# Designing a minibinder against serotonin N-acetyltransferase

The target is serotonin N-acetyltransferase.

Target sequence: MQTGAEIRWLSGGDVYSAWELETAGYPPEEAASLEILQYRQREAGELFQGYYINTKLIGFVCGTRSFADHLTDASMKVHEAGGPTVCIHSVCVDVTWRRKGIALSLLQHYVRDISQNQTDVHQICLLSHQYLLPLYIKAGFSNIGLSSVVHGPDKWYECILNMERC

Starting binder sequence: QREDRLDELIREYEEAERLLEERDKKMEEVFRRLAEASSPEDIRELMAEYQRLAKTQQELDMFLDFLEQEIEEEAAR

Co-folded model of the target and the binder:
Amino acid sequence: MQTGAEIRWLSGGDVYSAWELETAGYPPEEAASLEILQYRQREAGELFQGYYINTKLIGFVCGTRSFADHLTDASMKVHEAGGPTVCIHSVCVDVTWRRKGIALSLLQHYVRDISQNQTDVHQICLLSHQYLLPLYIKAGFSNIGLSSVVHGPDKWYECILNMERC
Amino acid sequence: QREDRLDELIREYEEAERLLEERDKKMEEVFRRLAEASSPEDIRELMAEYQRLAKTQQELDMFLDFLEQEIEEEAAR
């Protein structure tokens, strides 16, 4: 991790900054709205984590709960409290801080934090472009194949991490 | 076996790095054209192009970070 860095739950006052990172990292048709990010921080705050250097938000991971066993169009809109699946929607890093391993650090911390502190979660899922699959595999996910979700012209692959419990 | 895997990772890294450089050049071109654009329609089209290039840049940066770590791990003894 970078000097002075910490990973923690996103503060409500930082949602606008997270939205700026989201819009810089995704085309307008794919980026989450400010209202959706506000909703997620409010209702699923433990699943919206930021990478901070001092007090500045540098990157984030955003997810919600679902009762489905994979990411769907419905799970992108609604947080289902108590659902055993965590769906990751966004991983963003500030453009001036890229190439420093921040995205992988965020993902590894996110998985570890859920495993230790959210014992009712049974799996984490996400959609990935083909060439990012190695990143998610290194973070502990398994590629389970092409997703049936159609989202723009791109092909999306489902990645799942099953939580092992004693 | 391990030497072949390290060579393959290095080639993949260099290929991804060239793609990132190409995207950087395209983004600079789009930025220059935005400075000269006066039509609202042209500005909207250039902004959309910039955003698509920015998404691809983020994804390539994340992939390069992954490859750097893999190369370091494969090279270690």
């Amino acid at each position: 991790m970078q000097t002075g860095a910490e990973i923690r739950w996103l503060s409500g006052g930082d949602v606008y900054s997270a939205w700026e990172l989201e819009t810089a990292g995704y085309p307008p048709e794919e980026a989450a709205s400010l209202e959706i990010l506000q909703y997620r921080q409010r209702e699923a705050g433990e699943l919206f984590q930021g990478y901070y250097i001092n007090t500045k938000l540098i990157g984030f991971v955003c997810g919600t709960r679902s009762f489905a066993d994979h990411l769907t169009d419905a799970s992108m809109k609604v947080h289902e409290a108590g659902g055993p699946t965590v769906c990751i929607h966004s991983v963003c890093v500030d453009v001036t801080w890229r190439r420093k391993g921040i995205a992988l650090s965020l993902l590894q911390h996110y998985v570890r934090d859920i495993s230790q502190n959210q014992t009712d979660v049974h799996q984490i899922c996400l959609l990935s472009h083909q060439y990012l699959l190695p990143l998610y595999i290194k973070a502990g996910f398994s590629n389970i194949g092409l997703s049936s979700v159609v989202h723009g012209p791109d092909k999306w692959y489902e990645c799942i991490l099953n939580m092992e419990r004693c | 076996q391990r030497e072949d895997r390290l060579d393959e990772l290095i080639r993949e890294y260099e290929e991804a790095e060239r793609l990132l450089e190409e995207r950087d050049k395209k983004m600079e071109e789009v930025f220059r054209r935005l400075a000269e654009a006066s039509s609202p329609e042209d500005i909207r089209e250039l902004m959309a192009e910039y955003q698509r290039l920015a998404k691809t840049q983020q994804e390539l940066d994340m992939f390069l970070d992954f490859l750097e770590q893999e190369i370091e791990e494969e090279a270690a003894r």

All structures and effects on binding described here are computed predictions, presumably reasonable estimates, and none has been measured.

## The binder's first helix and target Arg98 and Arg99

Step 1 is Leu20Phe, which leaves the modelled interaction essentially unchanged. Leu20, in the binder's first helix, only grazes target Arg99, whereas the phenylalanine rests against target Arg98. Binder Glu17 gains a salt bridge to Arg99, but binder Gln58 loses its hold on Arg98. The gains and losses seem to cancel, and Leu20 stays.

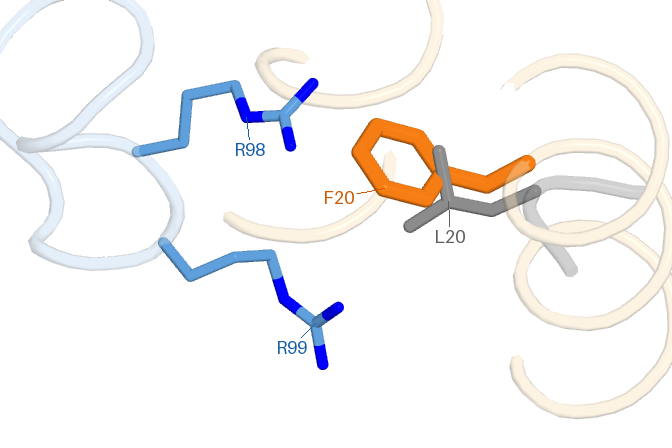
Leu20Phe beside target Arg98 and Arg99, with the old side chain in gray, the new one in orange and target residues in blue. Dashes in these pictures mark polar contacts in a single prediction; the description keeps to bonds found in a majority of the models.

## Target His129, Tyr131 and the loop around Pro27

In step 2, Glu59Trp makes no appreciable difference by the score. Glu59, in the binder's second helix, hydrogen-bonds to target His129 and Tyr131 and lies against both, as well as Leu132. Tryptophan gives up those bonds and contacts target His129, Leu132 and Trp156. Its broad ring may compensate for the lost polar interactions. The working design keeps Glu59.

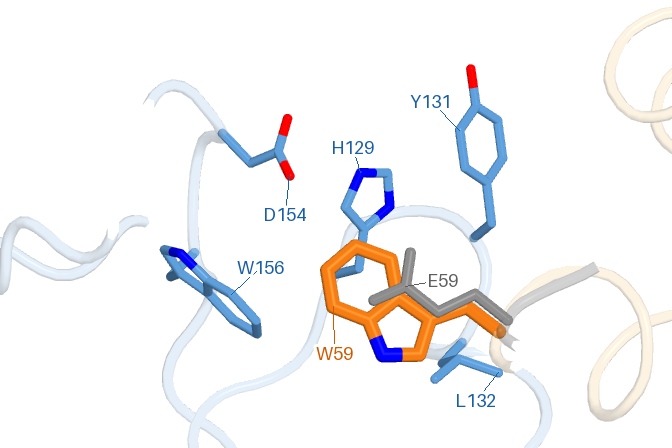
Glu59Trp with target His129, Tyr131, Leu132 and Trp156.

Step 3, Lys55Arg, makes the modelled interaction much stronger. The lysine, also in the second helix, lies along target Tyr26 and Pro27 and forms a salt bridge with target Glu30. Arginine preserves all this, reaches target His129 and adds a salt bridge to target Asp154. Its wide guanidinium group can engage acids on separate loops, which probably outweighs the contacts lost elsewhere, including binder Glu73's salt bridge with target Lys138. Arg55 enters the working design.

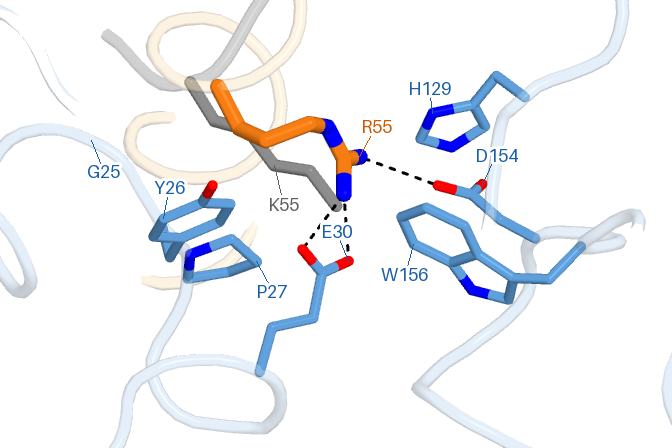
Lys55Arg among target Tyr26, Pro27, Glu30, His129 and Asp154.

With Glu59Asp in step 4, the modelled interaction gets weaker. Aspartate still touches target Tyr131 and Leu132 but, being one methylene shorter, no longer hydrogen-bonds to His129 and Tyr131. Tryptophan also lost these bonds, so the likely difference is that aspartate offers no extra surface in return. Glu59 remains.

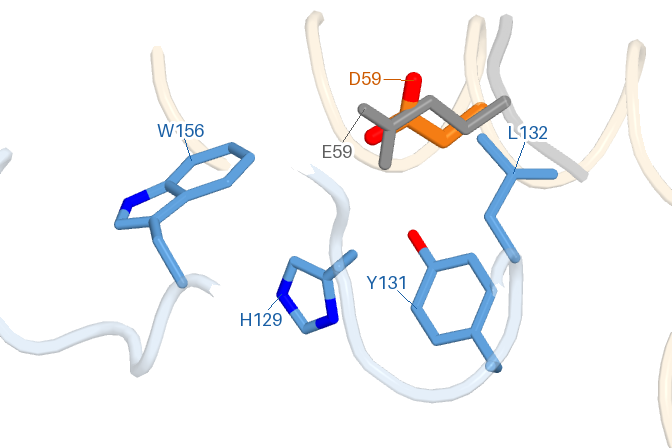
Glu59Asp near target His129, Tyr131 and Leu132.

Step 5 introduces Gln51Gly, and the result is superior by the score. In the working design, Gln51 hydrogen-bonds to the backbone of target Thr23 and sits against Pro27 and Pro28. Glycine merely brushes target Tyr26 and Pro27. However, binder Arg55 now lies against target Glu30, and binder Gln58 bonds to the backbone of target Gly25. Removing the side chain may let the second helix settle more comfortably against this loop. Gly51 is carried forward.

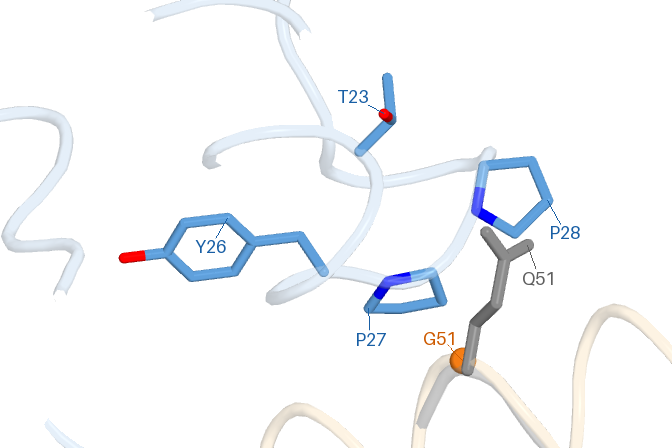
Gln51Gly facing target Thr23, Tyr26, Pro27 and Pro28.

## The second helix, from target Glu29 to Leu135

Step 6 is Asp61His, and the modelled interaction weakens. Asp61 lies against target Arg98 and Arg99, while histidine touches Val95 and Arg98. Binder Gln58 also trades its hydrogen bond with Arg98 for contacts with target Cys92 and Val95. Losing a negative charge beside the arginines could contribute, though the contacts do not establish that. The substitution is set aside.

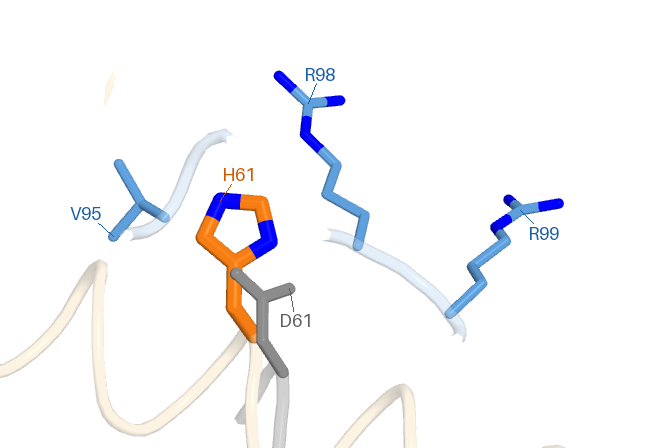
Asp61His next to target Val95, Arg98 and Arg99.

Met62Ile, in step 7, is inferior by the score. The methionine reaches a hydrophobic patch formed by target Ala103, Leu104 and Leu135, of which isoleucine touches only Ala103. Both side chains are nonpolar, so shape is the probable issue: the shorter, β-branched isoleucine cannot extend as far. Met62 stays.

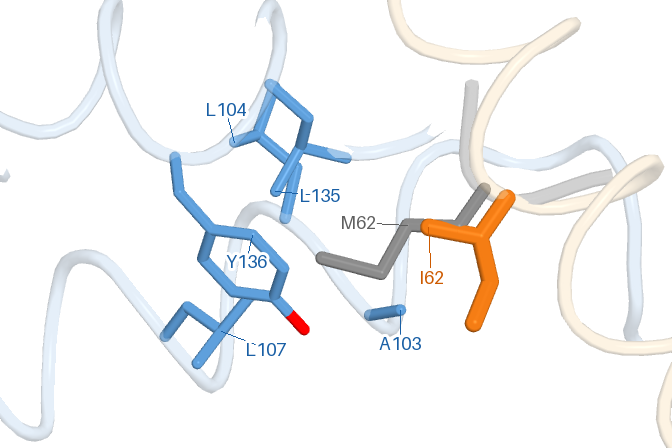
Met62Ile at target Ala103, Leu104 and Leu135.

In step 8, Arg52Leu gives a weaker modelled interaction. Both side chains contact target Pro27, but only arginine can form the salt bridge with target Glu29. Farther along the helix, binder Asp65 and Phe66 also lose touch with target Leu104. The positive charge appears useful beside this acidic loop, and Arg52 is retained.

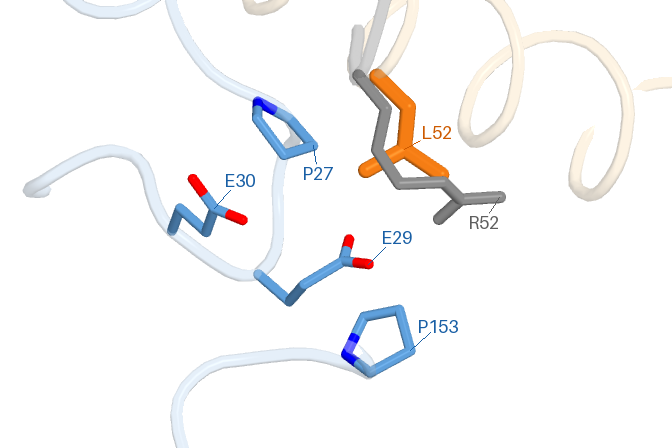
Arg52Leu beside target Pro27 and Glu29.

Step 9 combines Met47Arg, Thr56Met and Met62Ile, and the combination is inferior by the score. Binder position 47 makes only glancing contact with target Pro28 as either residue. Met56 settles against target Tyr131, which threonine hardly reached, while Ile62 again misses target Leu104 and Leu135. Since Met62Ile is unfavorable alone, it plausibly contributes, but the effects of the other two cannot be separated. None is kept.

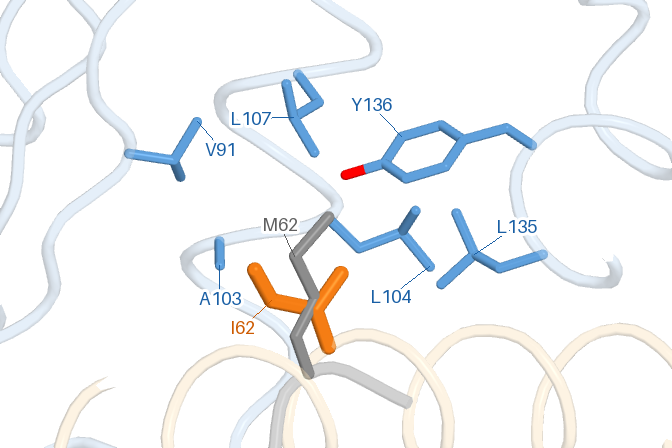
Met62Ile, one of the combined substitutions, with target Ala103, Leu104 and Leu135.

## Binder position 50 and the target loop from Val95 to Gly101

Step 10, Tyr50Met, leaves the predicted strength about where it was. Neither side chain makes a consistent contact with the target in this pose, which fits the result. Binder Asp65 gains a hydrogen bond to the backbone of target Lys100 without evident benefit. The working design is unchanged.

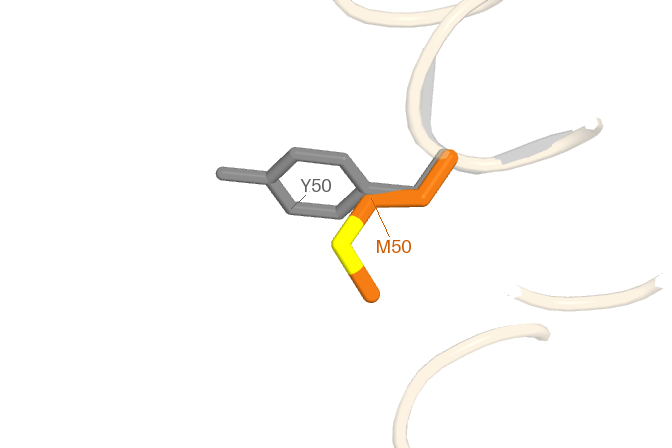
Tyr50Met, with no target residue close enough to be drawn.

The modelled interaction gets weaker with Leu64Trp in step 11. Tryptophan lies against target Arg99 just as leucine does. Around it, binder Asp61 gains salt bridges to target Arg98 and Arg99, but binder Tyr13 loses its hydrogen bond to Arg99, and binder Asp65 and Phe66 leave target Leu104. The bulky ring may disturb its neighbors without finding a new partner. Leu64 stays.

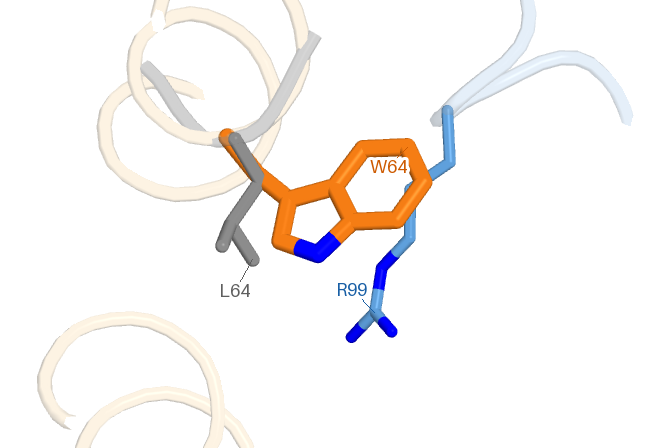
Leu64Trp against target Arg99.

Step 12 is Asp61Lys, which comes out about level by the score. The lysine leaves target Arg98 and Arg99 for Val95, and the binder shifts on the target. Binder Tyr50 now meets target Tyr26, and binder Leu19 and Thr56 meet target Tyr131. In exchange, binder Tyr13, Arg52 and Arg55 lose contact with target Arg99, Pro27 and Tyr26, respectively. A negative charge at position 61 thus seems dispensable if another pose compensates. The lysine is not adopted.

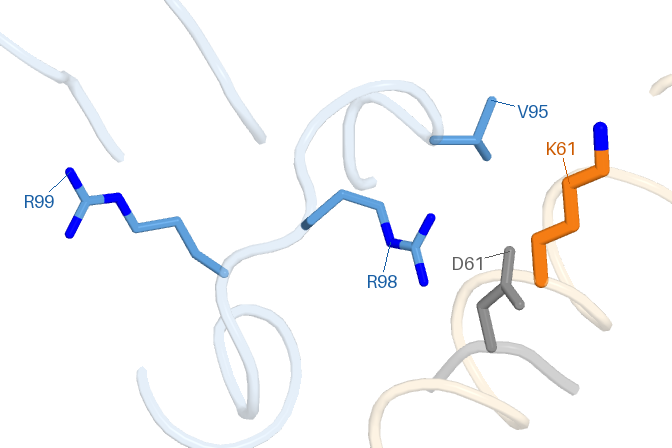
Asp61Lys with target Val95, Arg98 and Arg99.

Step 13 brings together Tyr50Met, Thr56Met and Asp61His, and the modelled interaction gets stronger. The pose shifts, giving up those same contacts of binder Tyr13, Arg52 and Arg55. His61 contacts target Val95 in place of the arginines, Met56 rests on target Tyr131, and Met50, a position previously out of contact, rests on target Tyr26. Binder Ala54 also meets Tyr26, and binder Gln58 bonds to the backbone of target Leu21.

Alone, Tyr50Met was neutral and Asp61His unfavorable, and Thr56Met was never tested singly, so no one substitution can take the credit. The shifted pose may pay off when flexible, nonpolar side chains cover both target tyrosines. All three join the working design.

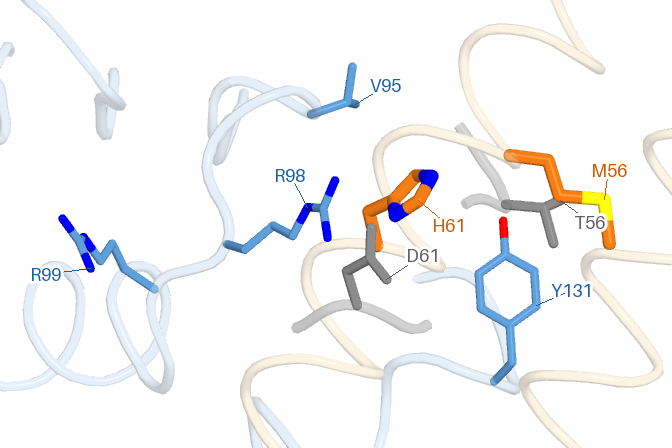
Asp61His and Thr56Met with target Val95, Arg98, Arg99 and Tyr131.

In step 14, Asp65Gly makes the modelled interaction much weaker. Aspartate lies against target Arg99, which glycine scarcely reaches. The contacts of binder Met50 and Ala54 with target Tyr26 disappear, as does Gln58's bond to target Leu21, and those of the earlier pose return. Asp65 may anchor the shifted pose through its position beside a positive residue, and glycine may also loosen the helix. Asp65 is kept.

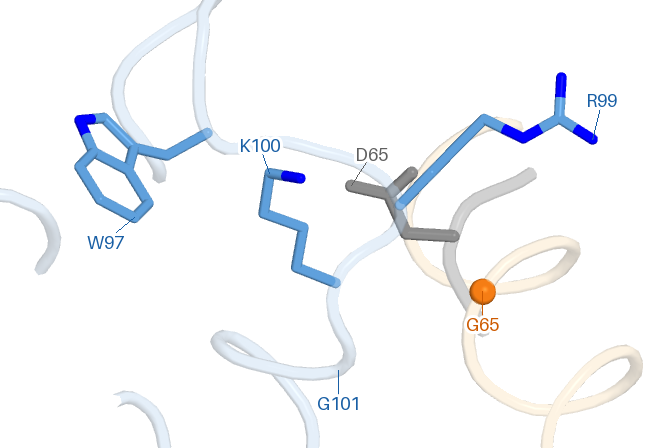
Asp65Gly beside target Trp97, Arg99, Lys100 and Gly101.

## Position 30 in the binder's first helix

Step 15, Val30Thr, has no clear effect by the score. Neither the valine nor the similarly sized, more polar threonine makes lasting contact with the target, so little change is expected. Val30 remains.

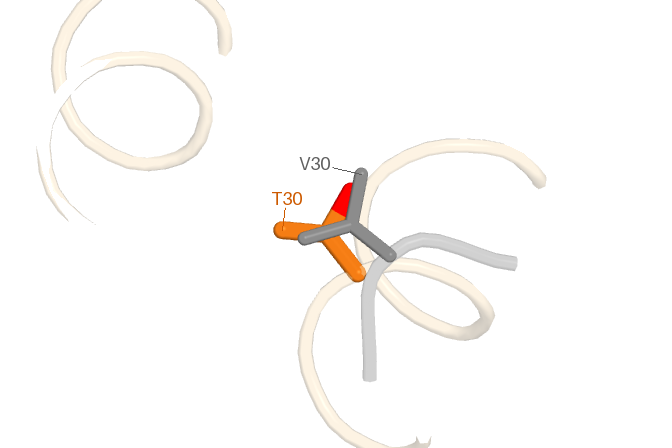
Val30Thr, with no target residue near enough to appear.

## What the target wants from a binder

The best design is the working design from step 13, carrying Tyr50Met, Gln51Gly, Lys55Arg, Thr56Met and Asp61His. Its modelled interaction is much stronger than that of the starting binder, and its interface is predicted with confidence.

Final binder sequence: QREDRLDELIREYEEAERLLEERDKKMEEVFRRLAEASSPEDIRELMAEMGRLARMQQELHMFLDFLEQEIEEEAAR

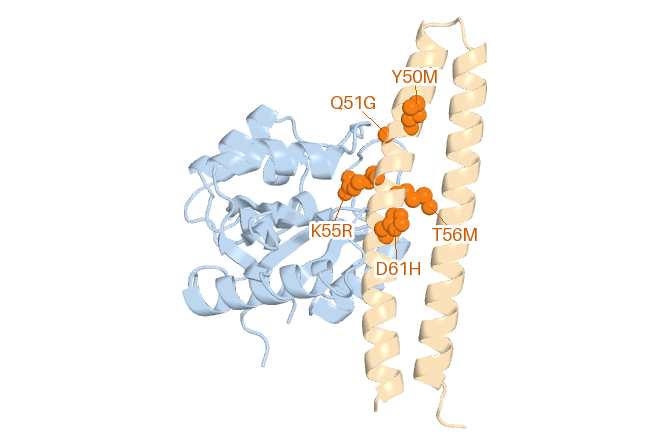
The final complex, with the target in pale blue, the binder in pale orange and side chains that differ from the start as orange spheres.

The predictions favor an interface carried by the binder's second helix, with nonpolar side chains at its center. Long, unbranched Met62 lies against target Val91, Cys92, Val93 and Ala103 in the final pose. Binder Phe63 and Phe66, never varied, together cover target Leu104, Leu132, Pro134 and Leu135. Met50, Met56 and His61 are favored as a set, meeting target Tyr26, Tyr131 and Val95, respectively.

Among the binder's polar positions, the predictions favor Glu59, long enough to hydrogen-bond to target His129 and Tyr131, although tryptophan did about as well early on. They favor Asp65 beside target Arg99, while binder Glu70 and Glu72 pair with target Lys138 and Lys100. Near the target's acidic loops, they prefer glycine at binder position 51 and arginine at 52 and 55. The evidence for these three comes from the earlier pose, and the arginines' salt bridges are not seen in the final one.

The predictions argue against shortening Glu59 to aspartate, branching at position 62, leucine at 52, tryptophan at 64 and glycine at 65. Histidine at 61 is disfavored on its own, so that position is best judged together with the rest of the helix.